User: A tyrosine on a loop of the target, a putative SPP1-family phage head-tail adaptor from Bacillota, lies against several residues of this nanobody.

Target: MVERLDKKIEVWGKVEVHDEELNEDTFQDAKIKDKPIWCKIIPQTGSLQKQQANTMLSSVTHKIKVRYGAGKDITQDMWLIHQGHRFDIKYILDPYFAHQFLEIFCEEIIGG

Starting nanobody: DVQLVESGGGLVQPGGSLRLSCAASGFGFIILEMGWFRQAPGKEREFIGAIDVLSGDTFYAVSVKGRFTISRDNSKNTLYLQMNSLRPEDTAVYYCAALILDLAKGRVRPDYWGQGTLVTVSS

Computed backbone of the complex, before any changes:
């Protein structure tokens, strides 16, 4: 059986935009990548979330995996969107520094 | 801390099969991923594959895809590598590796390695 990345995510961030009328720079939300990238979205279980309390992963709800080449320019100040669901990035890991996959530990932001 | 102990290495003929084990022991951590690496004499350490403990998902280097299978015993923190259709170029010392969340420091630590087990594929 071949393991696949079976979902797509958009990569978003803040982009500096010059306001000509005010002659000042402002920041706007924008897509960082022109196209969505392939990923796998892995929910964390409730028992694991309990074990992760008081660690750097305490607020993490999901792990999102992407290929290294597709995700190597994603930074922690960015966020990911899948089918309208927002995921804030908490930690980005290159397991074993092997440059195979990046694991992006995220908190899903649930809107009303 | 974490201790990793590999076992199951040995001499096997080309086309044969061998199963390696890696037992993880210790306390104060959560294992996030486990993986296998190998190093042949005079070569750089080569990634073989890994398993994501949370999801059970595995991924493999192209060189071993279809011949090697990684699995894990959930109850014993034991990682397995099933090697089939072995070739002389699979001869190497095989290392188990773990990526853990250190509960005392609250940090991810990717640098735990076993001492290795030798696999020799020879006619």
């Amino acid at each position: 059986m071949v393991e696949r990345l079976d979902k797509k995510i958009e990569v978003w961030g803040k982009v500096e935009v010059h306001d000509e009328e005010l002659n000042e720079d402002t920041f706007q939300d924008a897509k960082i990548k022109d196209k969505p990238i392939w990923c796998k979205i892995i929910p964390q279980t409730g028992s694991l979330q309990k074990q992760q309390a008081n660690t750097m992963l305490s607020s993490v709800t999901h792990k999102i995996k992407v290929r290294y080449g597709a995700g190597k320019d994603i930074t922690q100040d960015m966020w990911l969107i899948h089918q309208g669901h927002r995921f804030d990035i908490k930690y980005i890991l290159d397991p074993y520094f092997a440059h195979q996959f990046l694991e992006i530990f995220c908190e899903e932001i649930i809107g009303g | 801390d974490v201790q990793l102990v590999e076992s199951g290495g040995g001499l096997v003929q080309p086309g044969g099969s061998l199963r390696l084990s890696c037992a993880a022991s210790g306390f104060g951590f959560i294992i996030l991923e486990m993986g296998w690496f190998r190093q042949a004499p005079g070569k750089e350490r080569e990634f073989i594959g890994a398993i994501d403990v949370l999801s059970g998902d595995t991924f493999y280097a192209v060189s071993v895809k279809g011949r090697f299978t990684i699995s894990r015993d959930n109850s014993k923190n034991t990682l397995y590598l099933q090697m089939n259709s072995l070739r002389p170029e699979d001869t190497a010392v095989y290392y188990c590796a773990a990526l853990i969340l250190d509960l005392a420091k609250g940090r991810v630590r990717p640098d735990y390695w076993g001492q290795g087990t030798l696999v020799t594929v020879s006619s």

How should I read the mutants?

Expert: Every complex here is a computed model, and every binding outcome is a prediction drawn from such models. Each mutant is compared with the current lead, initially the starting nanobody. Mutations are always in the binder, and numbering runs sequentially along each chain, with no antibody scheme.

User: Binder Glu33, in CDR1, touches target Pro95, makes a backbone hydrogen bond to Tyr96 and sits near the like-charged Glu103. Does p.Glu33Leu bind more tightly than the current lead?

Expert: No, predicted binding is much weaker. No reliable pose emerges, but a hydrophobic side chain may be poorly suited to this partly polar spot.

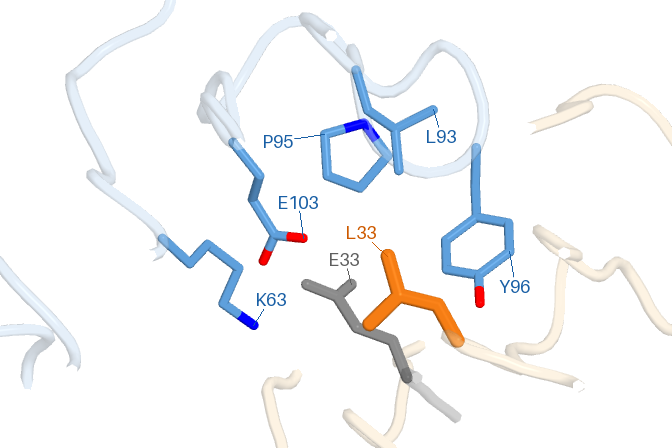
p.Glu33Leu, with the old side chain gray, the new one orange, and target residues including Pro95, Tyr96 and Glu103 blue. Only one of the repeated predictions is pictured each time, with dashes for its possible hydrogen bonds; the discussion ignores those that don't recur across predictions.

User: In CDR2, Asp52 forms salt bridges with target Lys63 and Lys65, close to Glu103. Is p.Asp52Asn good or bad for binding?

Expert: Bad, by prediction, and the mutant's placement is uncertain. Asparagine keeps the shape but drops the charge, which suggests that attraction to the lysines outweighs repulsion from Glu103.

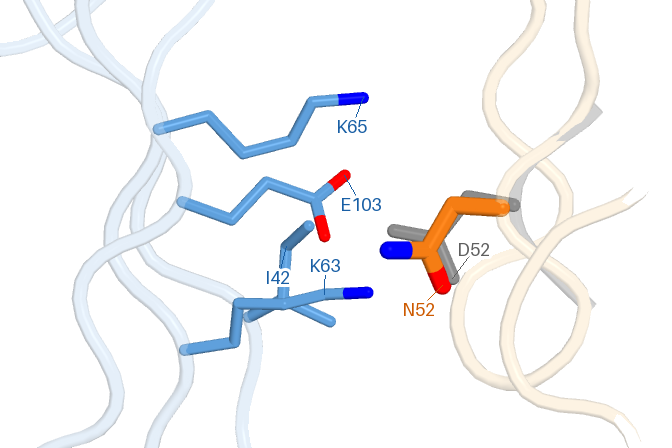
p.Asp52Asn laid onto the lead's pose, with target Lys63, Lys65 and Glu103.

User: Ala97 in CDR3 rests against target Tyr96. Might p.Ala97Lys bind more poorly?

Expert: Yes, poorer binding is expected. The model gives no dependable contacts, though a long, charged side chain could be hard to fit beside the ring.

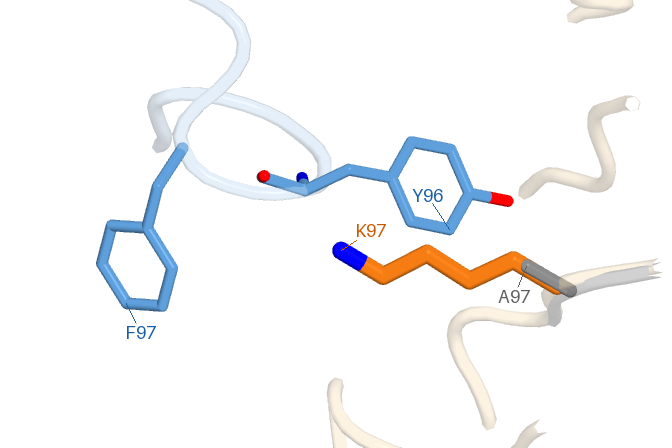
p.Ala97Lys laid onto the lead's pose, with target Tyr96 and Phe97.

User: Gly106 in CDR3 hydrogen-bonds to target Met56, backbone to backbone. Is p.Gly106Phe a poorer binder than the current lead?

Expert: Yes, it is predicted to be poorer, with no convincing bound arrangement. The backbone pairing may need glycine's flexibility or the close approach it allows.

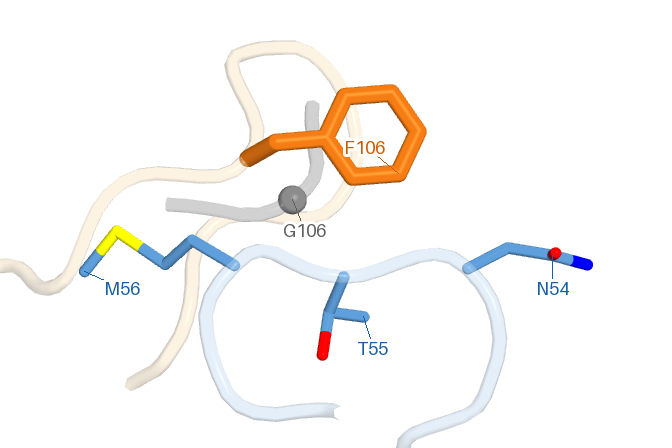
p.Gly106Phe beside target Asn54, Thr55 and Met56.

User: Back to binder Glu33, next to target Pro95, Tyr96 and Glu103. Should p.Glu33Gln be avoided?

Expert: Yes, computed binding drops, and the pose is unresolved. Glutamine is neutral but just as long as glutamate, so removing the charge near Glu103 is apparently not enough to help.

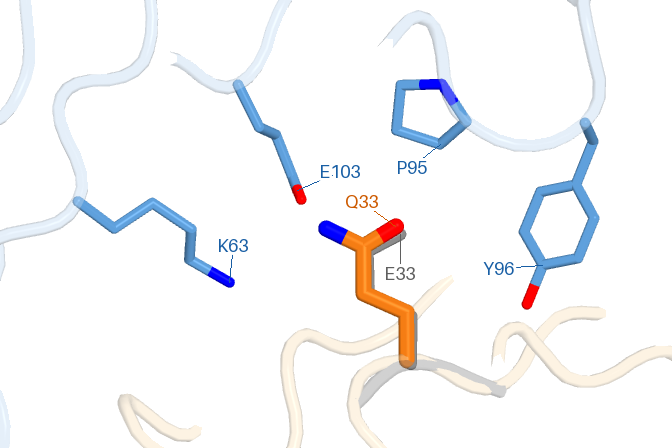
p.Glu33Gln laid onto the lead's pose, with target Pro95, Tyr96 and Glu103.

User: Asp57 in CDR2 has a salt bridge to target Lys40 but lies near Glu3. Does p.Asp57Gln tighten binding?

Expert: No, modelled binding is far weaker, and the nanobody cannot be placed with confidence. Losing the salt bridge probably costs more than easing the repulsion returns.

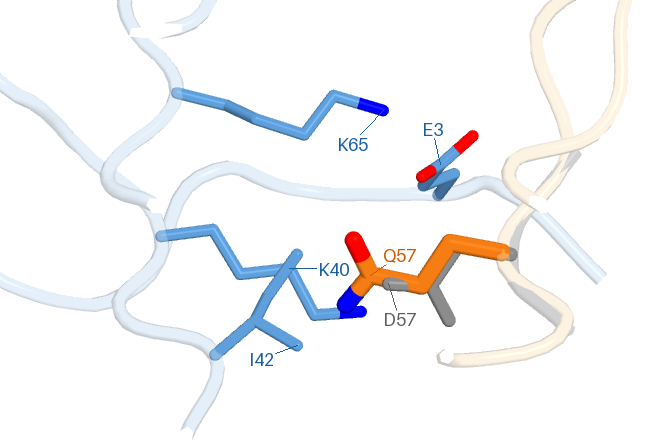
p.Asp57Gln laid onto the lead's pose, with target Glu3, Lys40 and Lys65.

User: Binder Ala97 contacts target Tyr96. Good or bad for binding: p.Ala97Leu?

Expert: Bad, the prediction says, without a trustworthy pose. Since both hydrophobic leucine and charged lysine fall behind alanine, size is the likely problem.

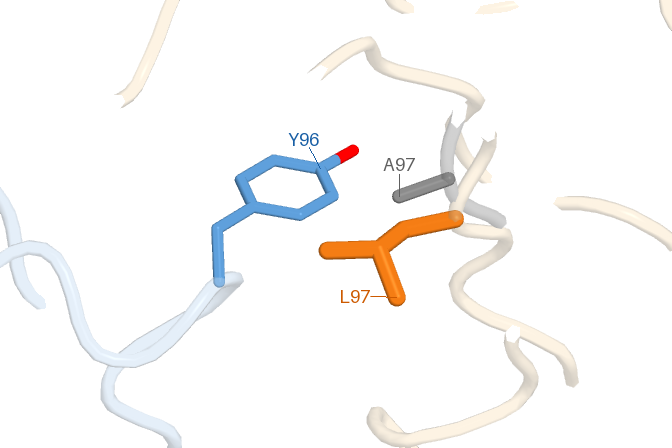
p.Ala97Leu beside target Tyr96.

User: p.Glu33Asn shortens the binder residue that touches target Pro95, bonds to Tyr96 and lies near Glu103. Might it bind more poorly?

Expert: No, it is expected to bind far better, and it becomes the current lead. Asn33 keeps the backbone hydrogen bond to Tyr96, adds a further hydrogen bond to it, and packs against it in place of Pro95. Glutamine has the same amide and does not help, so the shorter reach seems to put that group where Tyr96 can use it.

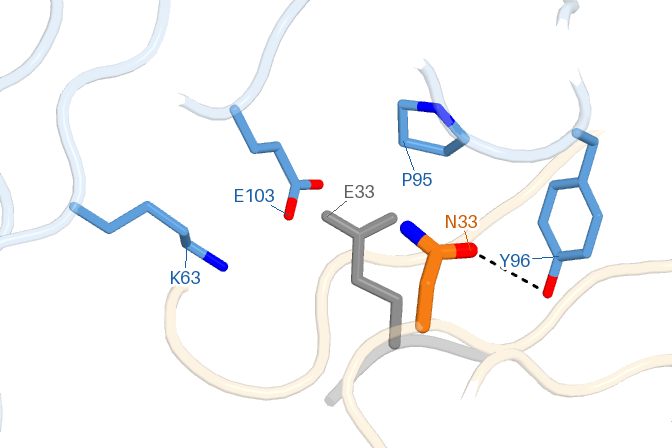
p.Glu33Asn among target Lys63, Pro95, Tyr96 and Glu103.

User: Ala98 in CDR3 only grazes target Tyr96. Is p.Ala98Val a poorer binder than this new lead?

Expert: Yes, much poorer by prediction, with no well-defined pose. So slight a contact does not explain the loss, though branched valine might disturb the base of CDR3.

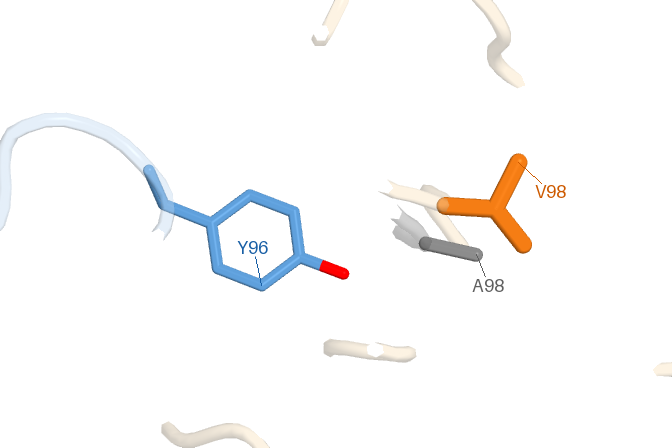
p.Ala98Val near target Tyr96.

User: In the current lead, Leu54 of CDR2 touches target Ile42, Leu48 and Lys63. Should p.Leu54Glu be avoided?

Expert: No, it boosts predicted binding and joins Asn33 in the current lead. Glu54 gives up the Ile42 contact but still lies against Leu48 and forms a salt bridge with Lys63. Its methylenes probably preserve some packing while its carboxylate complements the lysine.

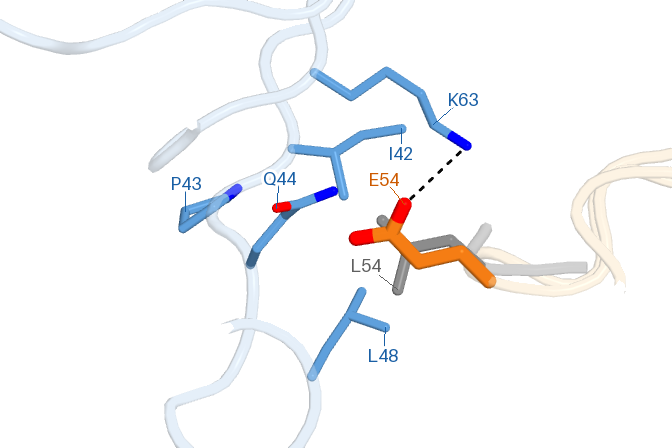
p.Leu54Glu with target Ile42, Leu48 and Lys63.

User: Binder Asn33 hydrogen-bonds to target Tyr96 and packs against it. With Glu54 present, does the reversal p.Asn33Glu bind more tightly?

Expert: No, computed binding is far weaker. Glu33 keeps the backbone bond and gains a salt bridge to target Lys63, but again lies near Glu103. The pose shifts, and despite some new packing elsewhere, binder Met34 and Gly35 lose their backbone hydrogen bonds to Tyr96. The salt bridge seems a poor trade for that hold on the tyrosine.

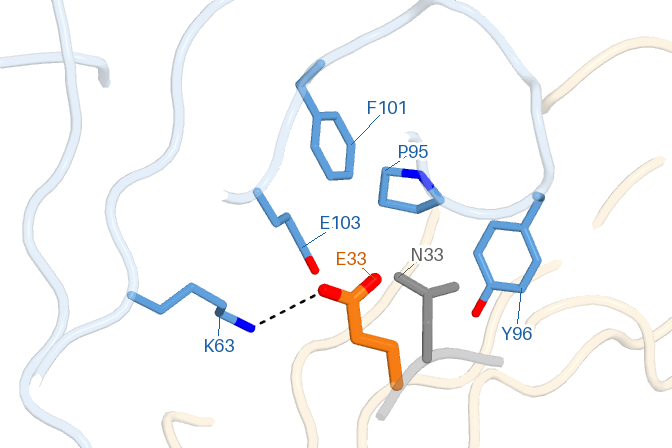
p.Asn33Glu with target Lys63, Tyr96 and Glu103.

User: Gly35 in CDR1 makes a backbone hydrogen bond to target Tyr96. Is p.Gly35Thr good or bad?

Expert: Very bad for predicted binding. The model settles on no clear pose, and threonine may take up space that the tyrosine needs.

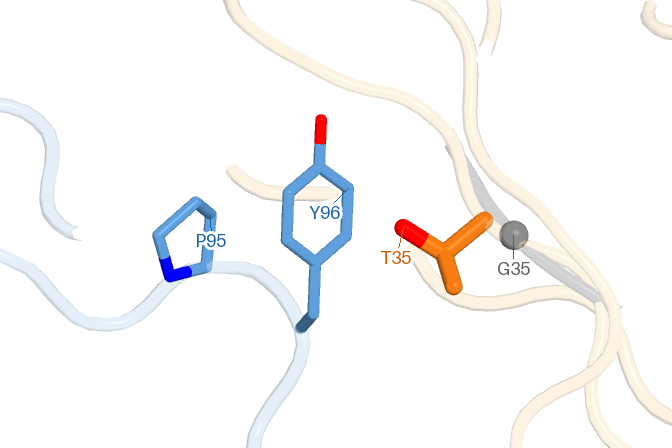
p.Gly35Thr beside target Pro95 and Tyr96.

User: p.Asn33Trp puts a large ring where asparagine bonds to and touches target Tyr96. Might binding suffer?

Expert: Yes, far poorer binding is expected. Trp33 contacts target Pro95, Tyr96 and Glu103, keeps the backbone bond and hydrogen-bonds to Glu103. However, binder Met34 loses its bond to Tyr96, and binder Glu54 its salt bridge to Lys63. The bulk appears to win contacts at the expense of other residues.

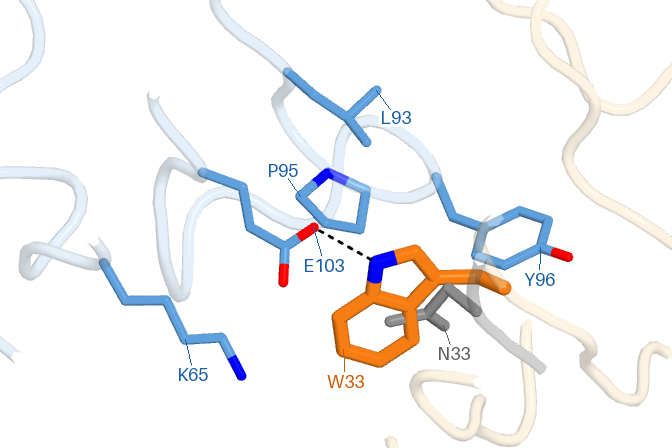
p.Asn33Trp with target Pro95, Tyr96 and Glu103.

User: Returning to binder Gly35 and its backbone bond to target Tyr96, is p.Gly35Leu a poorer binder than the current lead?

Expert: Yes, far poorer in the model. Leu35 presses on Tyr96 without that bond, and binder Asn33 loses its hydrogen bonds and packing there, although framework Phe37 and Phe47 gain contacts. Together with threonine, this suggests that a side chain here crowds the tyrosine.

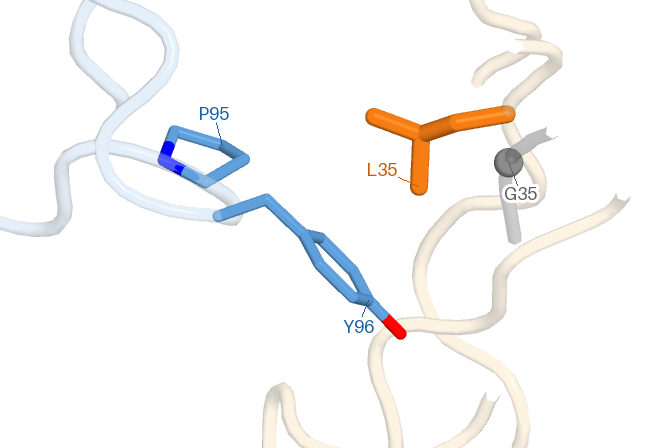
p.Gly35Leu beside target Pro95 and Tyr96.

User: Binder Gly106 pairs its backbone with that of target Met56. Should p.Gly106Ser be avoided?

Expert: Yes, predicted binding drops sharply. Ser106 hydrogen-bonds to the Met56 backbone, but the backbone-to-backbone pairing is gone. Some packing appears elsewhere, while binder Ser55 and Asp57 lose their links to target Lys65. With small serine and large phenylalanine both unfavorable, glycine's backbone freedom probably matters more than size alone.

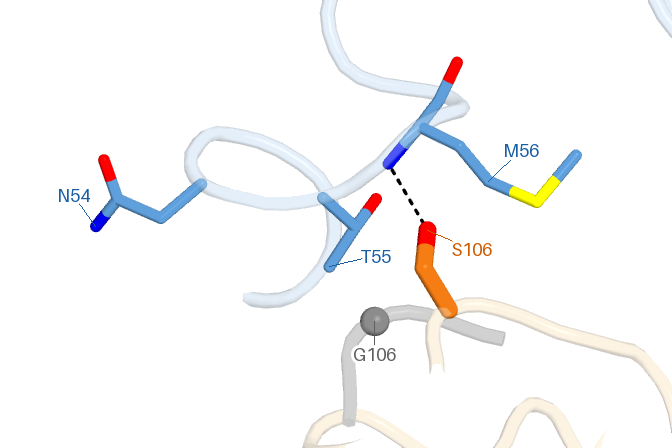
p.Gly106Ser with target Asn54, Thr55 and Met56.

User: Asp111 in CDR3 lies against target Tyr96. Does p.Asp111Lys bind more tightly?

Expert: No, modelled binding is much weaker, and no pose is reliable. The longer side chain or the reversed charge could upset the tyrosine's surroundings, and this mutant cannot separate the two.

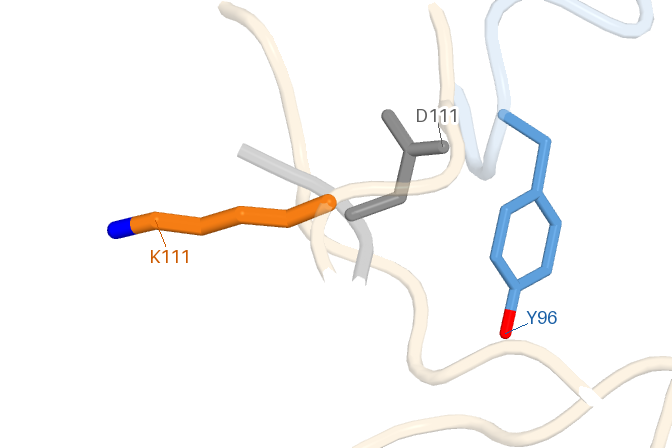
p.Asp111Lys laid onto the lead's pose, with target Tyr96.

User: Which design ranks highest overall?

Expert: The p.Glu33Asn+p.Leu54Glu mutant, which is predicted to bind far better than the start. Confidence in its modelled interface is moderate.

Its sequence: DVQLVESGGGLVQPGGSLRLSCAASGFGFIILNMGWFRQAPGKEREFIGAIDVESGDTFYAVSVKGRFTISRDNSKNTLYLQMNSLRPEDTAVYYCAALILDLAKGRVRPDYWGQGTLVTVSS

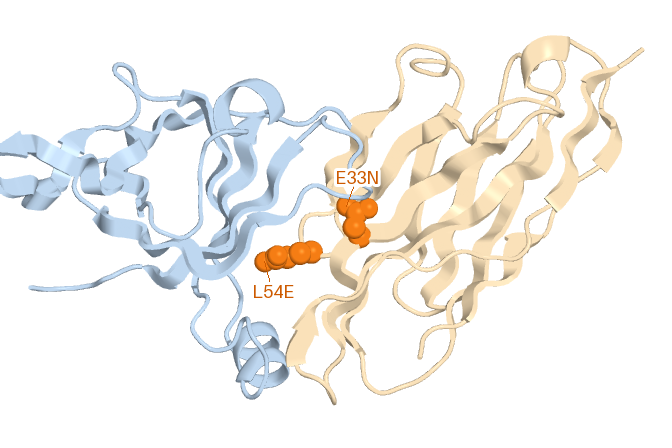
The whole complex, with the target pale blue, the binder pale orange and the p.Glu33Asn+p.Leu54Glu side chains as orange spheres.

User: What does this target want from a binder?

Expert: The predictions favor a close, uncrowded fit around target Tyr96. On the binder, that means a short amide at 33, glycine at 35, alanines at 97 and 98, and aspartate over lysine at 111. Larger side chains at these positions fare worse, even when they add contacts.

They also favor an acidic CDR2, with Asp52, Glu54 and Asp57 facing the patch formed by target Lys40, Lys63 and Lys65. In CDR3, Gly106 pairs with the backbone of target Met56. Binder Ile30, Phe37, Phe47, Phe59, Leu99, Leu101 and Val108 supply hydrophobic packing in the model, though no mutant tests them.

The changes they disfavor are adding bulk around the tyrosine, neutralizing the CDR2 aspartates, and replacing binder Gly35 or Gly106.